The target was the HicA toxin of a toxin-antitoxin system from Mycobacteriales.

Target sequence: MGGSDYKKRLKNLIAAAEKENWTVSKTGGGHWKFVPADKTKDIVHAPATSSDRRGVANVEADLKRSGLEL

Starting minibinder sequence: PLSKKEIVERIMEIFFPGRKKDEKRIRKTLEDAYDIFKDMIEHKPDITADELFERMKKNKSTGEAIYRELFDSEKDYREFVAIMVELIRQ

Modelled complex:
């Protein structure tokens, strides 16, 4: 439940990361890979789908930890 | 070098022997972990197993999910990370 909302909001995060020159691609097994523009920061993985209502918040926290301005 | 399938099978034998009922679910989770670990190793080729483990502990989106799906203890999760990193680097 919330899977289509998660995908929509995840696409917004992808667009935001790409605007800050992160490299975003889909890895095997249905995860998204976010490579920070600053190579000293950790790569972030996010599931392609989530039924957890905290799913987007978890991805946002991981991205902010790796330097994304949100 | 070992293939993704060979590595997953080796991990199944080491950590999940006799888990026939859960096999498909566990295998899928191990395949996800392999993809993530391989990406992290490619991103930072000198990453240690301990560093990778610490990164997975901090990862709210996928690291906690992998741990909770597969293991009852942090000790087992740490050992799993170390072995998978070793197998990937062969």
């Amino acid at each position: 439940m919330g899977g289509s909302d998660y995908k929509k909001r995840l696409k917004n995060l992808i667009a935001a990361a790409e605007k800050e020159n992160w490299t975003v691609s889909k890895t095997g097994g249905g995860h998204w890979k976010f490579v920070p523009a600053d190579k000293t920061k950790d790569i972030v993985h996010a599931p392609a789908t989530s039924s957890d209502r905290r799913g987007v918040a978890n991805v946002e926290a991981d991205l902010k930890r790796s330097g994304l301005e949100l | 070098p070992l293939s993704k399938k060979e590595i997953v099978e080796r991990i199944m034998e080491i950590f999940f022997p006799g888990r026939k009922k859960d096999e498909k679910r566990i295998r899928k989770t191990l395949e996800d972990a392999y993809d993530i670990f391989k990406d992290m190793i490619e991103h930072k080729p000198d990453i240690t197993a301990d560093e990778l483990f610490e990164r997975m502990k901090k990862n709210k989106s996928t690291g906690e999910a992998i741990y909770r799906e597969l293991f009852d203890s942090e000790k087992d999760y740490r050992e799993f990370v170390a072995i998978m990193v070793e197998l990937i680097r062969q």

All structures and binding effects described here were predicted by computation, and none was measured.

## Trial 1: D39S

The binder with D39S was predicted to bind far more weakly than its parent, the starting design. Binder D39, in helix 2, had formed a salt bridge with target K33 and a hydrogen bond with target H45, while resting against both. The variant could not be placed reliably on the target, but serine was plausibly too short to reach these partners. The swap was discarded.

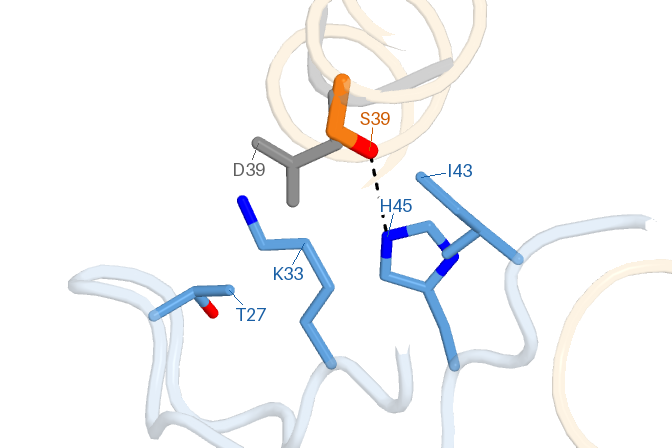
D39S, with the old side chain in gray, the new one in orange, and target T27, K33, I43 and H45 in blue. Each close-up shows one of several predicted models, with close polar atoms joined by dashes; the text goes by what most predictions agree on, which may be fewer bonds.

## Trial 2: S61D

With S61D, modelled binding dropped. Binder S61, in the loop after helix 3, had lain against target V59 and hydrogen-bonded to target D62 through both backbone and side chain. The variant's binding mode was uncertain. Aspartate may have been too large for the site, and its charge may also have repelled target D62. The parent was kept.

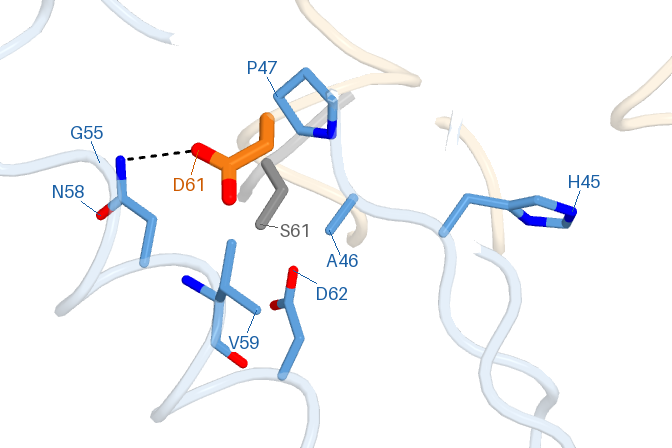
S61D, shown with target H45, N58, V59 and D62.

## Trial 3: K75E

The K75E variant kept about the predicted interaction strength of the parent. Neither lysine nor glutamate at this position in binder helix 5 made a persistent contact with the target, which probably explained why reversing the charge mattered so little. The swap was not carried forward.

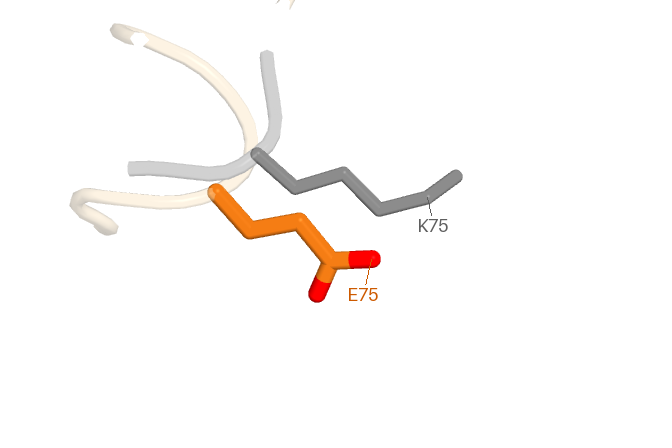
K75E, with no target residue near enough to be drawn.

## Trial 4: I36M and D39L

The predicted change in binding for I36M with D39L was a large decrease. Both original helix 2 residues had touched target H45, and the variant had no dependable bound arrangement. Leucine could supply neither the hydrogen bond to target H45 nor the salt bridge to target K33. This was a likely cause, although the methionine's effect could not be separated. Neither swap was kept.

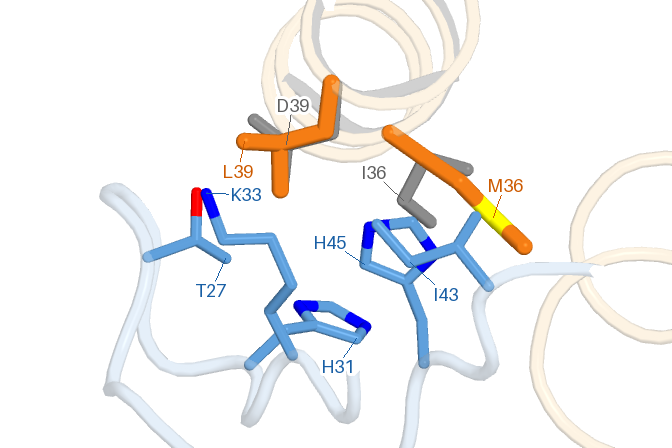
I36M and D39L laid onto the parent's pose, with target T27, H31, K33, I43 and H45.

## Trial 5: S61F

In the S61F variant, the computed association with the target was weaker than in the parent. Phenylalanine replaced the small loop serine beside target V59 and D62, and no reliable pose emerged. Since charged and aromatic replacements had both fared poorly, limited room was a plausible common explanation. The parent was retained.

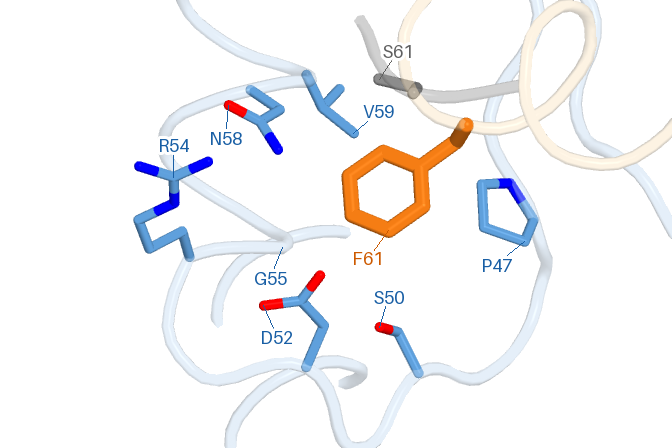
S61F, shown with target P47, G55, N58 and V59.

## Trial 6: I36L and T62Y

Carrying I36L and T62Y, the binder was expected to engage the target less readily. Binder L36 preserved the contact with target H45. In the loop, T62 had touched target H45 and A46, and tyrosine extended this to H31 and P47. However, binder K28 lost its hydrogen bond to the target G29 backbone, and binder D39 no longer rested on target H45. Those losses may have outweighed the added surface, but neither swap could be blamed alone. Both were dropped.

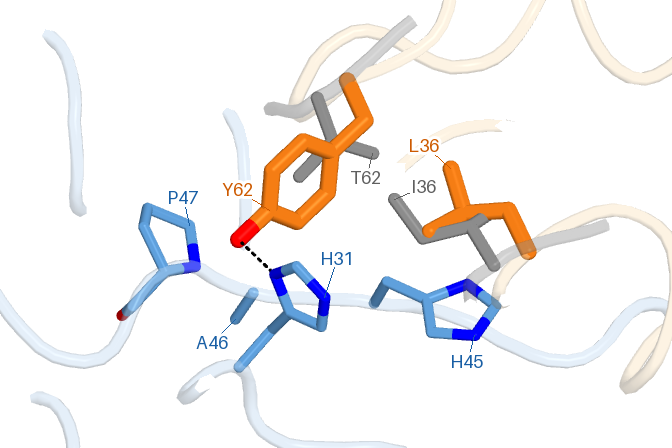
I36L and T62Y, shown with target H31, H45, A46 and P47.

## Trial 7: H43Y and N59T

The binder with H43Y and N59T was predicted to bind more strongly than the parent. In helix 2, H43 had touched target I43 and hydrogen-bonded to the target K41 backbone. Tyrosine kept both interactions, added a hydrogen bond to the target K39 backbone, and lay against target K41 and D42. Binder loop position 59 made only glancing contact before and after, while binder T62 lost contact with target A46.

The tyrosine's longer reach into this target loop seemed the likelier source of the gain, although the swaps were not tested separately. Both passed into the new parent.

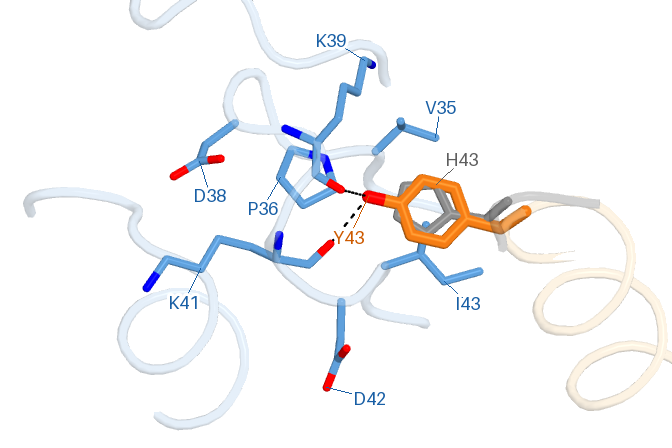
H43Y, shown with target V35, K39, K41, D42 and I43.

## Trial 8: T62L

With T62L, modelled binding held roughly steady. The loop threonine had touched only target H45, whereas leucine also reached H31, A46 and P47. Binder D32 gained a hydrogen bond to target H31, but the binder S61 side chain lost its hydrogen bonds to target D62 and the H45 backbone. The gains and losses apparently balanced, and the parent stayed unchanged.

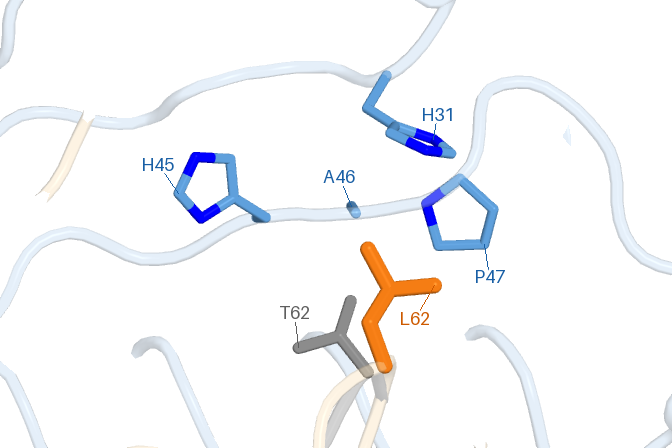
T62L, shown with target H31, H45, A46 and P47.

## Trial 9: K58E and T62Y

The variant with K58E and T62Y roughly matched the predicted interaction strength of the parent. Binder K58, in helix 3, had only grazed target D62 and R65, and glutamate brought a negative charge near target D42. Binder Y62 again spread over target H31, H45, A46 and P47, while binder S61 lost its contact with target N58 and its hydrogen bond to the target H45 backbone. The extra packing may have offset these losses and the repulsion. Neither swap was adopted.

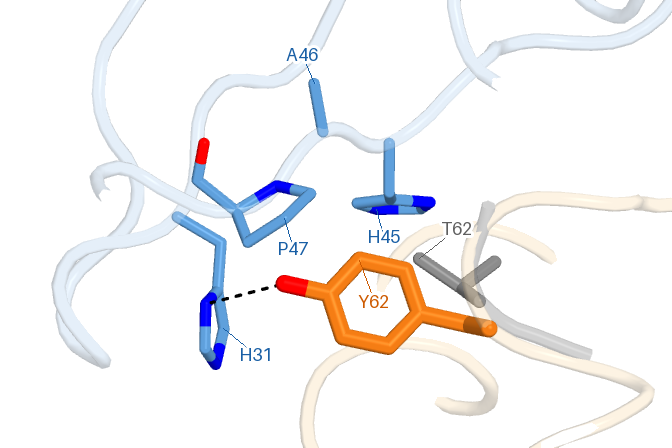
T62Y, shown with target H31, H45, A46 and P47.

## Trial 10: K60G

The computed effect of K60G was a decrease in binding. The binder's loop lysine had leaned on target N58 and made a backbone hydrogen bond to target D62. Glycine merely brushed these residues, and neighbouring binder S61 also lost contact with target N58. Because even the backbone interaction disappeared, glycine may have loosened the loop as well as removing packing surface. The lysine was retained.

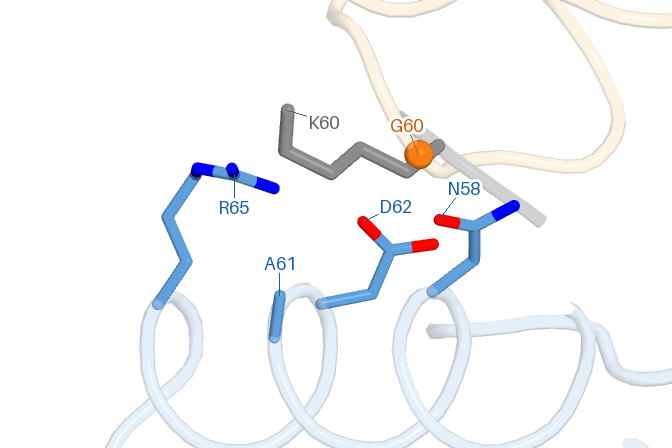
K60G, shown with target N58, A61, D62 and R65.

## Trial 11: M40W

In the M40W variant, the predicted association was stronger than in the parent. Binder M40, in helix 2, had contacted target I43, and the broader tryptophan ring covered both D42 and I43. Binder K58 also gained a salt bridge with target D42 and a contact with target R65. The ring probably filled the space over this stretch of the target more completely and may have helped position the lysine. This variant became the parent.

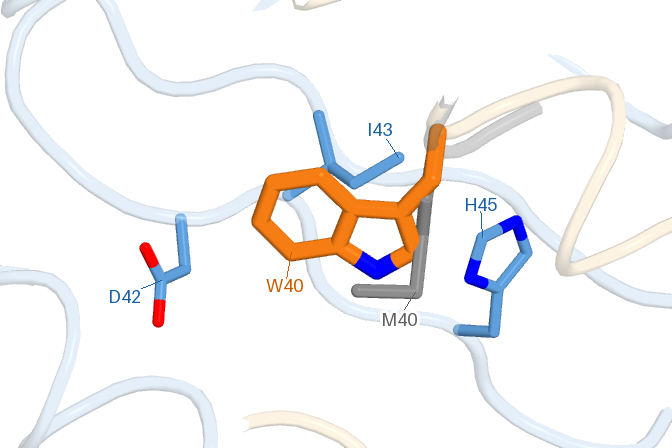
M40W, shown with target D42, I43 and H45.

## Trial 12: Y43F

Carrying Y43F, the binder was expected to engage the target less readily. Phenylalanine in helix 2 still made broad contact, with target V35, P36, K39, K41, D42 and I43. Without the hydroxyl, however, the hydrogen bonds to the target K39 and K41 backbone were gone, and binder K58 also lost its salt bridge with target D42. This suggested that tyrosine's value depended on its polar tip as well as its ring. Tyrosine was kept.

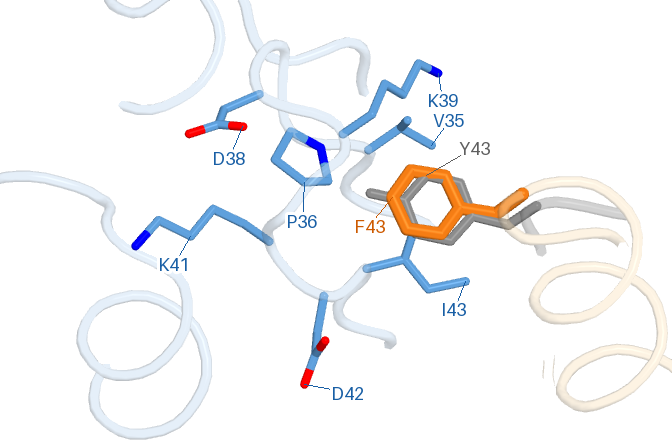
Y43F, shown with target V35, P36, K39, K41, D42 and I43.

## Trial 13: D39N and K60Y

The binder with D39N and K60Y was predicted to bind comparably to the parent. Binder N39 gave up the salt bridge with target K33 and the packing against H45, but still touched K33 and hydrogen-bonded to H45. Binder Y60 preserved the loop's interactions with target N58 and D62, reached target A61, and removed a positive charge near target R65.

A polar group with aspartate's reach may therefore have mattered more at binder position 39 than the charge itself. Alternatively, the tyrosine may have compensated for a loss there. Neither swap was carried forward.

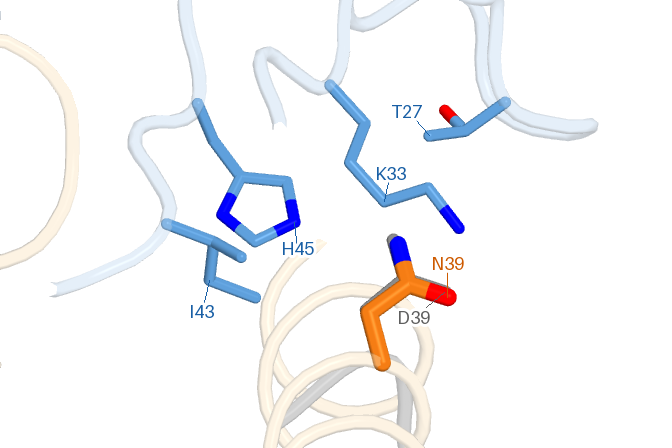
D39N, shown with target T27, K33, I43 and H45.

## Trial 14: K60Y and T62I

With K60Y and T62I, modelled binding fell. In the binder loop, Y60 again added contact with target A61, and I62 extended beyond target H45 to H31, A46 and P47. Binder Y43 gained contact with target K39, while binder K58 no longer lay against target R65. These changes, mostly gains, did not readily explain the decline. Both swaps were discarded.

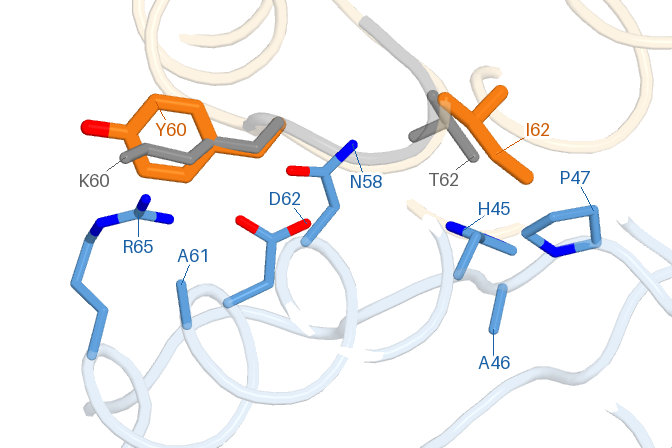
K60Y and T62I, shown with target H45, A46, P47, N58, A61, D62 and R65.

## Trial 15: S61A

The predicted interaction of the S61A variant gained strength over the parent. Alanine gave up serine's side-chain hydrogen bonds to target D62 and the H45 backbone. It kept the packing against target N58 and V59 and its own backbone hydrogen bond to target D62, and binder K60 gained contact with target A61.

The serine's hydrogen bonds may not have repaid the cost of removing its hydroxyl from water. A small nonpolar side chain would avoid that cost, along with the crowding suspected for aspartate and phenylalanine. The swap entered the parent.

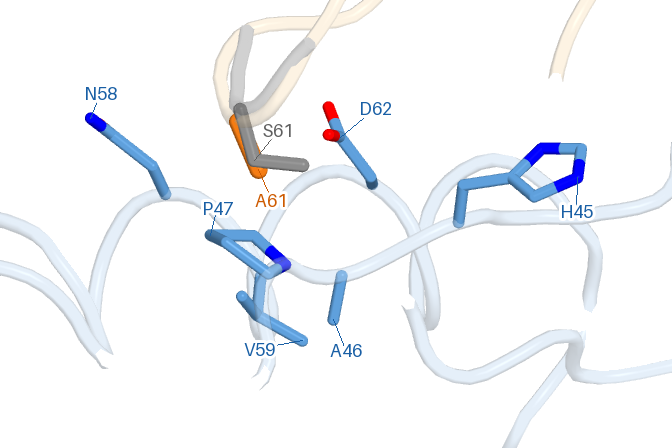
S61A, shown with target H45, N58, V59 and D62.

## Trial 16: D32E and D39L

The computed change in binding for D32E with D39L was a large decrease. In helix 2, binder D32 had rested on target H31, which glutamate only skimmed. Binder L39 touched target H31 and H45 but lacked aspartate's salt bridge to K33 and hydrogen bonds to T27 and H45.

Contacts shifted along the helix as well. Binder I36 gained target H31, binder W40 exchanged target D42 for H45, and binder Y43 lost its contact with target V35 and its hydrogen bond to the target K39 backbone. As in trial 4, losing the polar anchor was the likely cause, though D39L was never tested alone. Neither swap was kept.

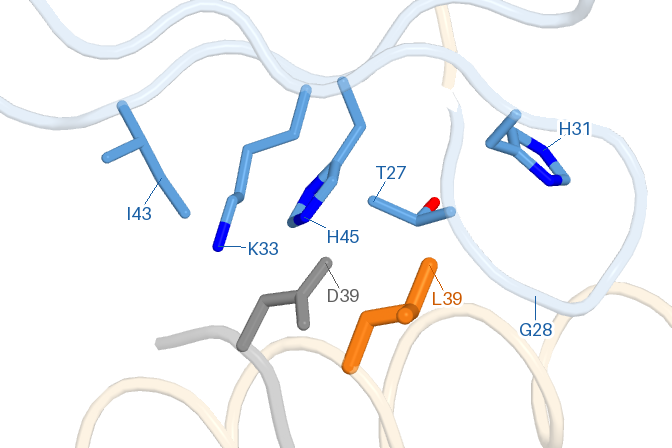
D39L, shown with target T27, H31, K33 and H45.

## Final design and target preferences

The best design carried M40W, H43Y, N59T and S61A. It was predicted to bind far better than the starting design, and its interface was modelled with confidence.

Final sequence: PLSKKEIVERIMEIFFPGRKKDEKRIRKTLEDAYDIFKDWIEYKPDITADELFERMKKTKATGEAIYRELFDSEKDYREFVAIMVELIRQ

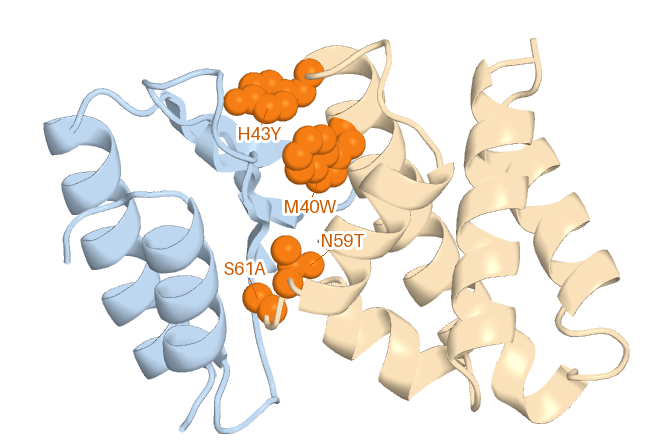
The whole final complex, with the target in pale blue, the binder in pale orange, and side chains that differ from the start as orange spheres.

The predictions favored an interface built on binder helix 2 and the loop after helix 3. Binder position 39 called for a polar side chain long enough to hydrogen-bond to target H45, with aspartate also engaging target T27 and K33. Asparagine was tolerated alongside K60Y, whereas every variant with serine or leucine there fared far worse. Tryptophan was preferred at binder position 40, covering target D42 and I43, and tyrosine at position 43, where its hydroxyl reached the target K39 and K41 backbone. Binder D32, D35 and I36 lined the rest of this helix face, and binder R55 and K58 formed salt bridges with target D42, although none of these was probed alone.

In the binder loop, the predictions favored a side chain at position 60 that lay against target N58, alanine at position 61, and backbone hydrogen bonds from both to target D62. They argued against glycine at position 60 and against bulky or acidic residues at position 61. Threonine sufficed at binder position 62, where larger side chains touched more of the target but no variant carrying one improved predicted binding.